The target is an antibiotic biosynthesis monooxygenase from Streptosporangiaceae.

Target sequence: MLRVSVSKVRPEQVGRLRAWFAELSGPRRGELLATFVDEGVRHETVLLVPTSDGPLMVYVMEEEDPARSIAAFRDSAHPVDADHRAVLSAAFMGVAEYEVLLDVPAEPPADLSTGPSAEPPAARPSRPPAGGAAPGTP

Starting binder: MEKVTEKEIEELKEAKEILSALAKKKGDNGDIYFLVNELQSAVRLAKSGDFSKEDFKKLIEEFEKVVEENQ

Predicted complex (target, then binder):
Amino acid sequence: MLRVSVSKVRPEQVGRLRAWFAELSGPRRGELLATFVDEGVRHETVLLVPTSDGPLMVYVMEEEDPARSIAAFRDSAHPVDADHRAVLSAAFMGVAEYEVLLDVPAEPPADLSTGPSAEPPAARPSRPPAGGAAPGTP
Amino acid sequence: MEKVTEKEIEELKEAKEILSALAKKKGDNGDIYFLVNELQSAVRLAKSGDFSKEDFKKLIEEFEKVVEENQ
Repeated sequence: MLRVSVSKVRPEQVGRLRAWFAELSGPRRGELLATFVDEGVRHETVLLVPTSDGPLMVYVMEEEDPARSIAAFRDSAHPVDADHRAVLSAAFMGVAEYEVLLDVPAEPPADLSTGPSAEPPAARPSRPPAGGAAPGTP
Repeated sequence: MEKVTEKEIEELKEAKEILSALAKKKGDNGDIYFLVNELQSAVRLAKSGDFSKEDFKKLIEEFEKVVEENQ
């Protein structure tokens, strides 16, 4: 499942955010990957988006169960997650509102196919999957 | 999984707005904005049927704790 979050961040914290994510992609990458196992994360992408009204930070998370992953990160005792939460707490100054215009998974959610009375997804997407990814599933 | 109701979705939205207003009043507000971000995600998940009543109960308990700690 994809989860997207869009946050307003303090302009003075952008340097620290960049240094932090460089650290996660480099010397602390192994620690980050260990958290993915415990939290059910398959792919984490973080964008910094400069705008005329200030910087936005966008998380795009591929997660088995986003509600579980959010709670697991909040409650995590991993030192890398404690440091991550501290970086975010220093940087956050709000959330950006957004409207979801399209959210169509290429494959049906597994729980739709597990109940005896559950309906299978009605149709294959009418749109060609030319830009579609083949996401890994654990 | 027992899904949250439309009323419960509105409670999540209201919790988000309450915490956003509280954060603007506080000088040390990073933890409040962390929970605001979680509430925004929860509203989205609830609208798509991916947020259970158990998840709702846990998140509302955290919201109430943060409000009480920052009155």

All structures and binding outcomes here are computed predictions, not measurements.

## Variant 1

Problem: Binder K7 has no lasting target contact, and loop residue D50 rests against target M1. Is K7E/D50Q predicted to strengthen or weaken binding?

Solution: Neither; predicted binding stays about the same, so the starting binder remains the best design so far. E7 is also unengaged and Q50 still meets M1, a contact that apparently needs no charge.

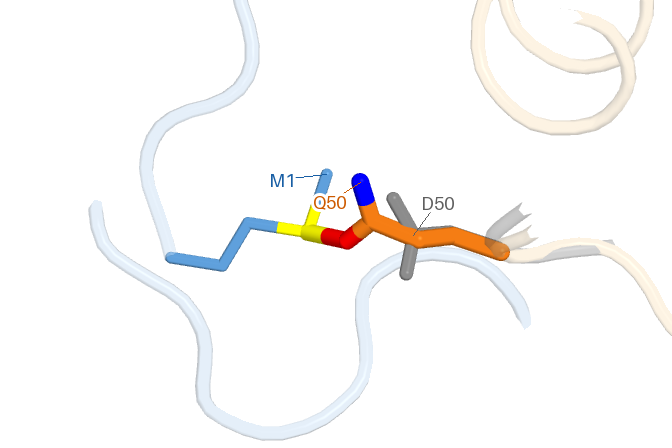
D50Q beside target M1, with the old side chain gray, the new one orange and target residues blue. Only one of the repeated predictions is pictured each time, with dashes for its possible hydrogen bonds; some don't hold up in repeat predictions, and the text doesn't count them.

## Variant 2

Problem: In the binder's second helix, D31 hydrogen-bonds to target S89, while Y33 covers target F92, M93 and G94 and bonds to the M93 backbone. Does D31M/Y33L make a weaker predicted binder?

Solution: Yes, weaker. The binder can no longer be placed reliably. Losing both hydrogen-bonding side chains and the broad ring may be why.

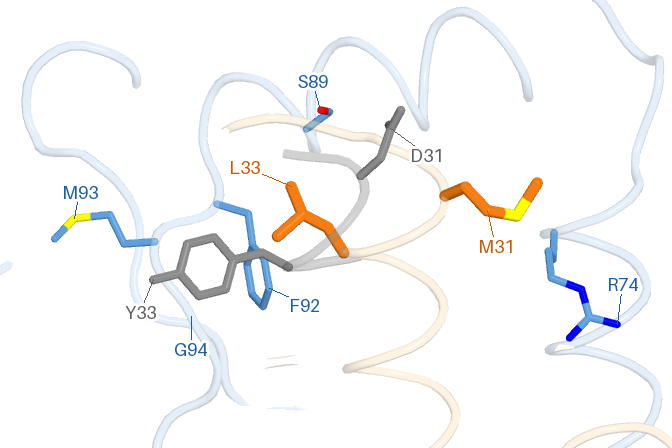
D31M/Y33L with target S89, F92, M93 and G94.

## Variant 3

Problem: Binder loop residue F51 leans on target A67. Would F51Y likely compromise the binder's hold?

Solution: Unlikely; the predicted hold stays about the same, and the swap is dropped. Y51 still touches A67, and its hydroxyl finds no partner.

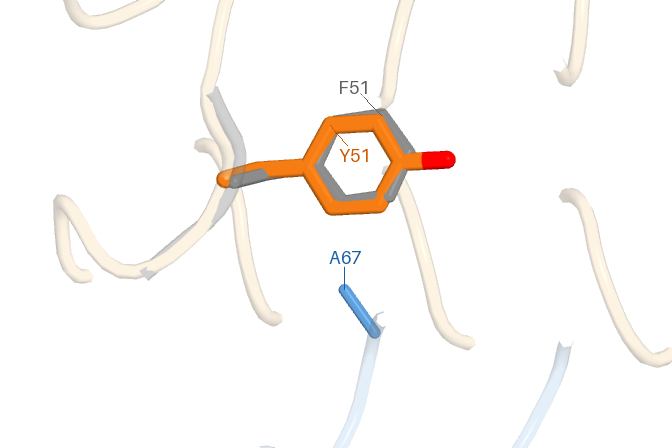
F51Y beside target A67.

## Variant 4

Problem: R44, in the binder's second helix, lies against target Y98 and V100 and forms a salt bridge with target D103. Is R44Q neutral for predicted binding?

Solution: No, it is beneficial and carries forward. The binder resettles, with Q44 touching and hydrogen-bonding to Y98. Binder Q40 gains a bond to the target V6 backbone, and binder L45 meets target R3. The shorter, uncharged side chain may allow a fit worth more than the salt bridge.

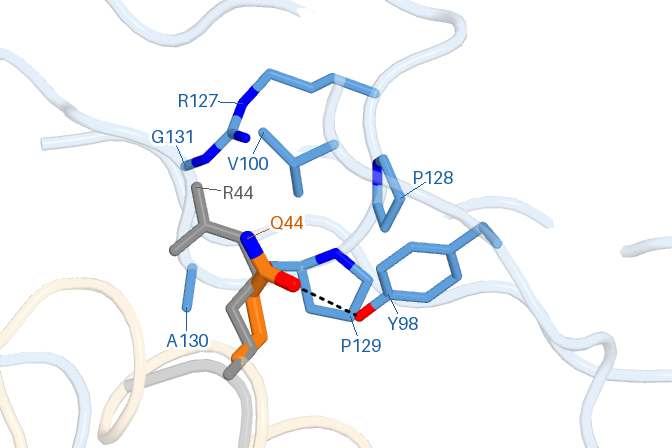
R44Q near target Y98 and V100.

## Variant 5

Problem: Binder S48, late in the second helix, grazes target M1, which binder D50 also touches. Is S48K/D50Q predicted to strengthen or weaken binding?

Solution: It is predicted to strengthen it, becoming the best design so far. K48 forms a salt bridge with target D103 and bonds to the target L2 backbone, while Q50 stays on M1. The previous variant's new hydrogen bonds and R3 contact disappear. Lysine plausibly helps by pairing with the acid that R44 left.

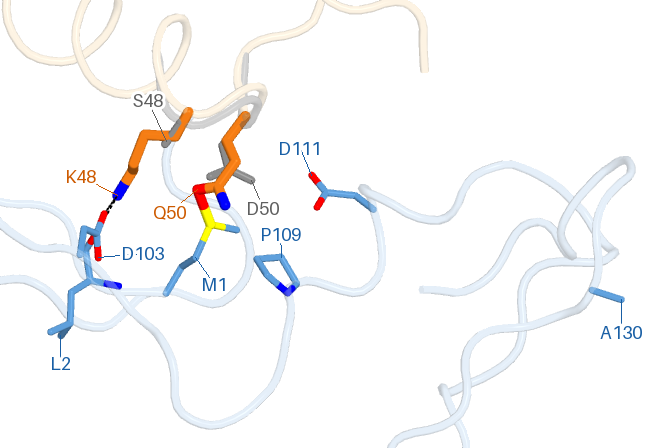
S48K/D50Q near target M1, L2 and D103.

## Variant 6

Problem: Binder F51 still touches target A67. Does F51Y make this updated design a weaker predicted binder?

Solution: No, predicted binding is essentially unchanged, and F51 stays. Either ring seems to serve against A67.

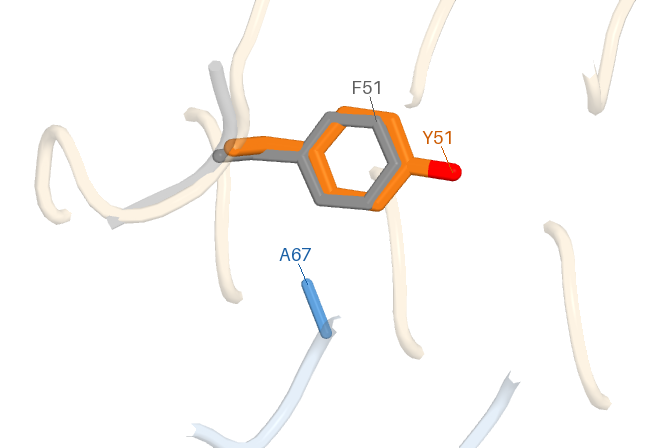
F51Y next to target A67.

## Variant 7

Problem: Binder K48 engages target D103 and the L2 backbone. Would K48P likely compromise the hold?

Solution: Yes, likely severely. P48 keeps neither interaction. Proline also lacks a backbone NH and may distort the helix.

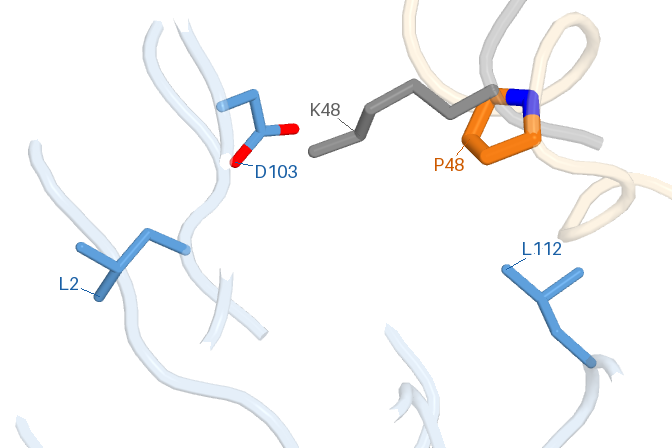
K48P with target L2 and D103.

## Variant 8

Problem: Binder K48 pairs with target D103, and D55, in the binder's third helix, brushes target A67. Is K48S/D55E neutral for predicted binding?

Solution: No, it is detrimental. S48 touches only target M1, and E55 meets A67 but nears acidic target D65. The lost salt bridge and the repulsion may both outweigh new backbone bonds from binder Q40 and Q44.

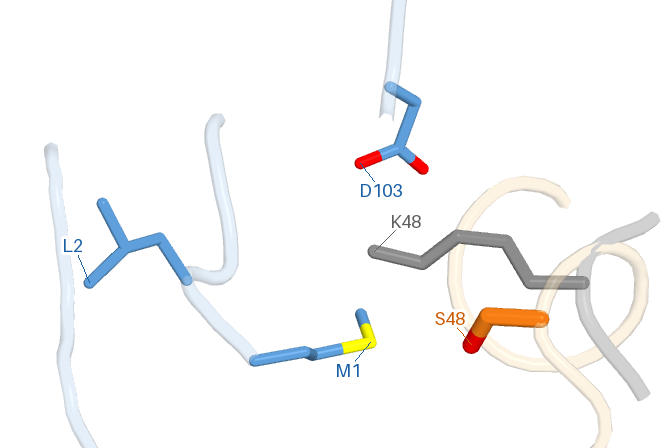
K48S with target M1, L2 and D103.

## Variant 9

Problem: V36, in the binder's second helix, sits against target V95. Is V36L predicted to strengthen or weaken binding?

Solution: It is predicted to weaken it greatly. L36 still meets V95, but the binder moves, parting its F34 from target F73 and its N37 from V95. Leucine is probably too long here.

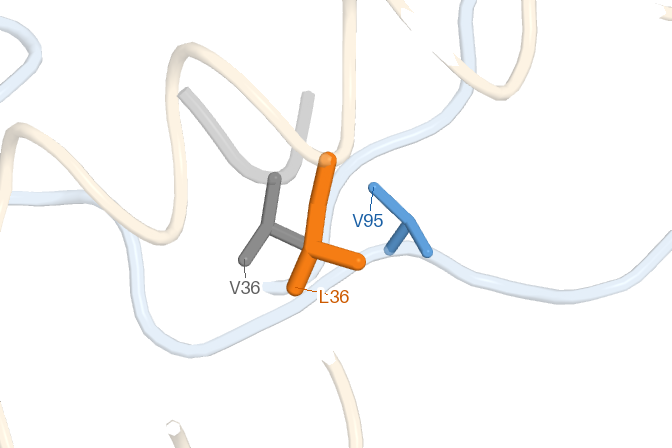
V36L against target V95.

## Variant 10

Problem: Binder G30 grazes target S89, and binder N37 bonds to target S7 and touches F92 and V95. Binder E38 meets target I70 and pairs with R74, and binder Q50 touches target M1. Does G30Q/N37I/E38V/Q50W make a weaker predicted binder?

Solution: Yes, far weaker. The binder shifts: Q30 reaches R85 and S89, W50 stays on M1, I37 keeps only F92, and V38 meets target P138. Losing the S7 bond and R74 salt bridge is a plausible cause, though no swap is isolated.

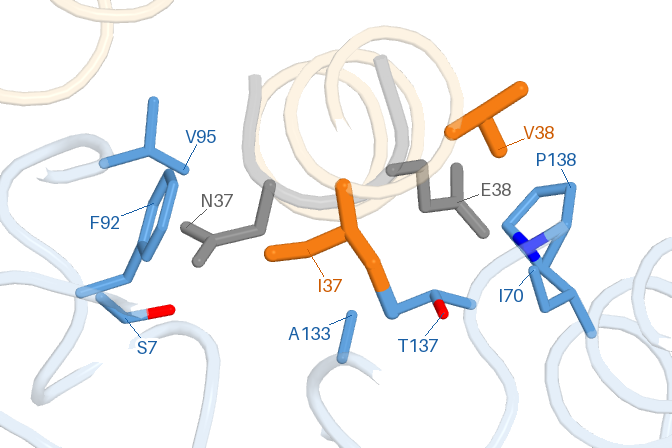
N37I/E38V near target S7, I70, F92 and V95.

## Variant 11

Problem: Binder N37 bonds to target S7, and binder K48 to target L2 and D103. Would N37Q/K48L likely compromise the hold?

Solution: Yes, likely badly. The binder moves, and Q37 keeps the S7 bond but loses target F92. L48 trades its polar partners for target E119 and P121. A longer amide and a missing charge could both contribute.

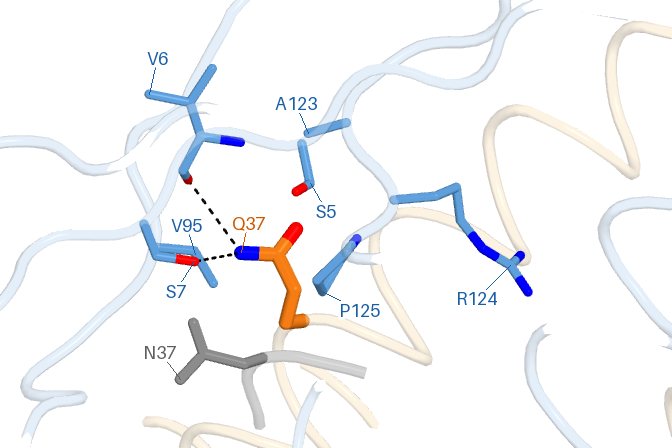
N37Q near target S5, S7 and V95.

## Variant 12

Problem: Near the binder's start, K3 skims target L112. Binder N37 contacts target S7, F92 and V95, while binder Q50 and F51 touch target M1 and A67, respectively. Is K3L/N37D/Q50N/F51A neutral for predicted binding?

Solution: No, it is very detrimental. The binder repositions; D37 and N50 keep their partners, while L3 and A51 have none. Losing the ring or placing an acid among nonpolar residues might be responsible.

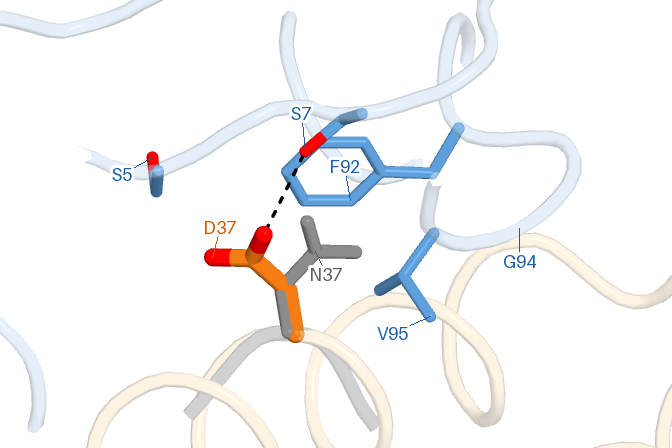
N37D near target S7, F92 and V95.

## Variant 13

Problem: Binder K48 contacts target D103 and the L2 backbone. Is K48E predicted to strengthen or weaken binding?

Solution: It is predicted to weaken it. E48 loses both interactions and puts a negative charge beside D103. This lone swap supports a preference for positive charge here.

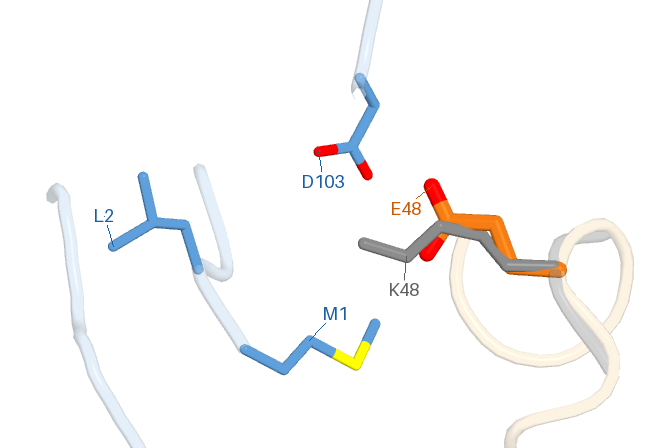
K48E near target L2 and D103.

## Variant 14

Problem: S41, midway along the binder's second helix, lightly contacts target R3, S5 and I70, and binder Q50 touches target M1. Does S41N/Q50Y make a weaker predicted binder?

Solution: Yes, weaker. N41 settles against I70, and Y50 adds target P109 to M1. These contacts do not explain the decline.

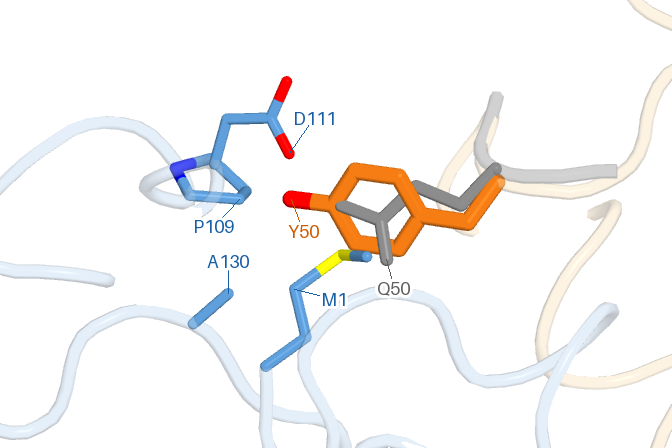
Q50Y near target M1 and P109.

## Variant 15

Problem: Binder Y33 covers target F92, M93 and G94, while binder E38 meets target I70 and pairs with R74. Would Y33F/E38A likely compromise the hold?

Solution: Yes, likely severely. F33 keeps the same neighbors, but A38 hardly reaches its two, and binder E62 pairs with R74 instead. Losing the glutamate seems the likelier cause, though the missing hydroxyl may matter too.

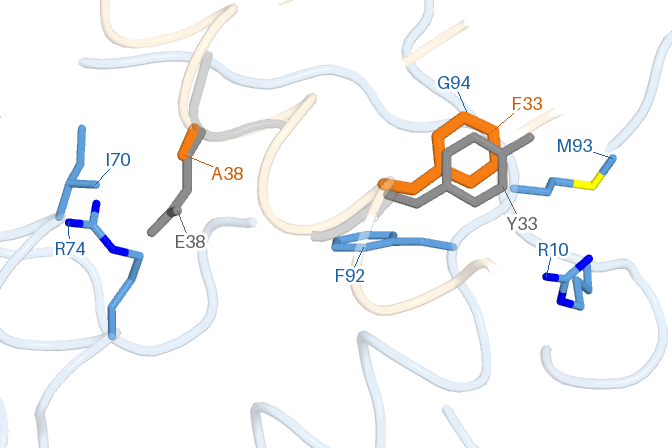
Y33F/E38A with target I70, R74, F92, M93 and G94.

## Variant 16

Problem: Binder Q44 rests on target Y98, and binder D55 brushes target A67. Is Q44N/D55E neutral for predicted binding?

Solution: No, it is detrimental. N44 bonds to Y98, but E55 again nears target D65. The binder shifts, losing bonds to the target A96 and L2 backbones. Repulsion or the shorter amide may drive this.

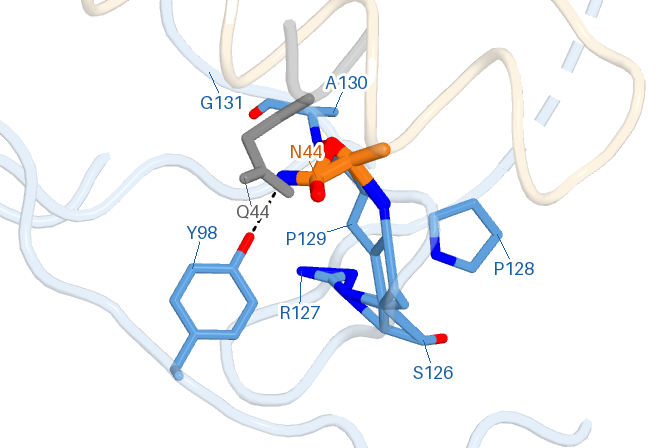
Q44N near target Y98.

## Variant 17

Problem: Binder loop residue N29 skims target R10, and F34, in the second helix, nestles among target F73, R85, L88 and F92. Binder S41 grazes target R3, S5 and I70, and binder D55 target A67. Is N29D/F34M/S41Q/D55H predicted to strengthen or weaken binding?

Solution: It is predicted to strengthen it, and all four swaps carry forward. The binder resettles, with D29 unengaged and M34 exchanging F73 for target S89. Q41 presses against R3, S5 and I70 and bonds to target Y98 and the V4 backbone. H55 meets A67 and target R68. Glutamine's reach, methionine's flexibility and one less acid near target D65 may all help.

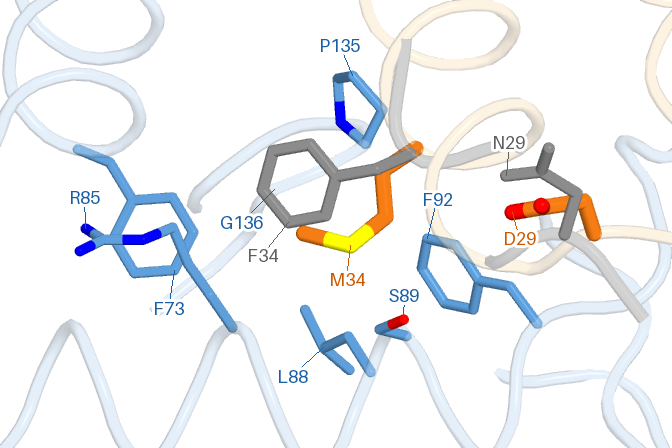
N29D/F34M with target F73, R85, L88, S89 and F92.

## Variant 18

Problem: Binder D31 hydrogen-bonds to target S89. Does D31S make a weaker predicted binder?

Solution: No, a stronger one, and the swap is kept. S31 bonds to S89 through its own backbone, and binder D28 gains contact with target M93, although binder N37 loses a bond to target S5. A small, neutral residue may let the neighboring loop settle closer.

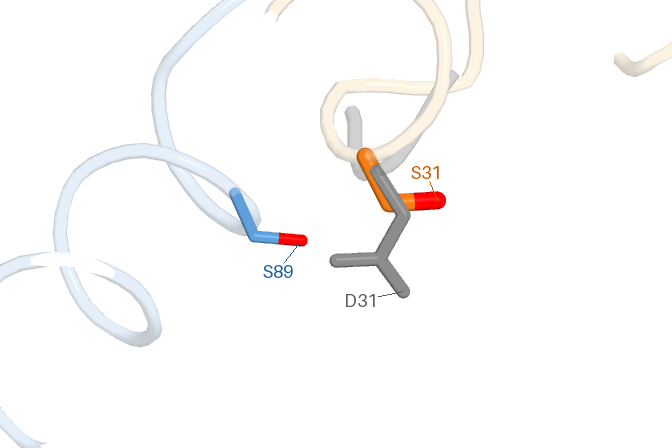
D31S beside target S89.

## Variant 19

Problem: Binder M34 contacts target R85, L88, S89 and F92, while terminal binder Q71 has no lasting partner. Would M34F/Q71S likely compromise the hold?

Solution: Yes, likely severely. S71 stays unengaged. F34 regains target F73, but the binder's D28 contact with M93, S31 bond to S89 and Q41 bond to Y98 vanish. The rigid ring probably suits this arrangement less well than methionine.

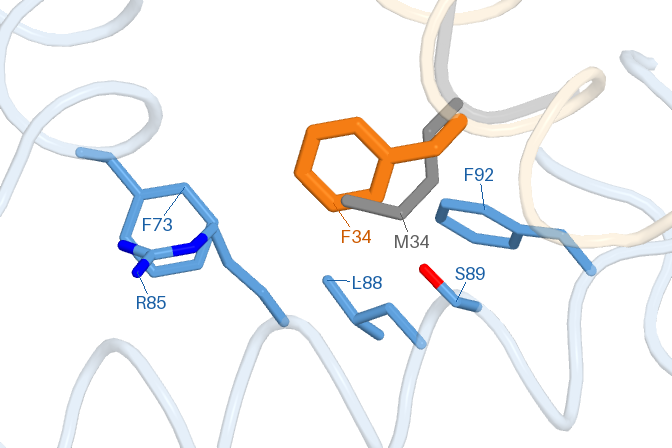
M34F among target F73, R85, L88, S89 and F92.

## What the predictions favor

Variant 18 is the overall best, with a confidently modelled interface and far better predicted binding than the start.

Final binder: MEKVTEKEIEELKEAKEILSALAKKKGDDGSIYMLVNELQQAVQLAKKGQFSKEHFKKLIEEFEKVVEENQ

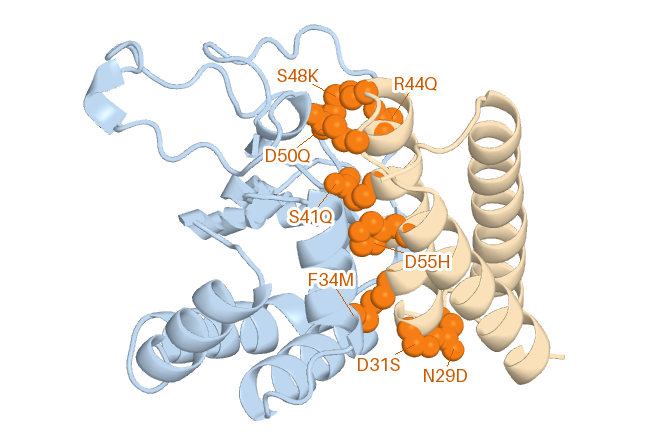
The final complex, with the target pale blue, the binder pale orange and side chains that differ from the start as orange spheres.

The binder's second helix carries most of the interface. Single swaps favor small, neutral S31 by target S89, compact V36 against target V95, glutamine over arginine at 44 near target Y98, and positive K48 opposite target D103.

Combined swaps point less firmly to aromatic Y33 over target F92 to G94, flexible M34 by target L88, and acidic E38 facing target R74. They also favor a short amide at 37 and a longer one at 41, reaching the target V4 backbone and Y98. Binder position 51 accepts phenylalanine or tyrosine against target A67.

The predictions advise against leucine at binder position 36, proline or glutamate at 48 and, more tentatively, glutamate at 55 near target D65.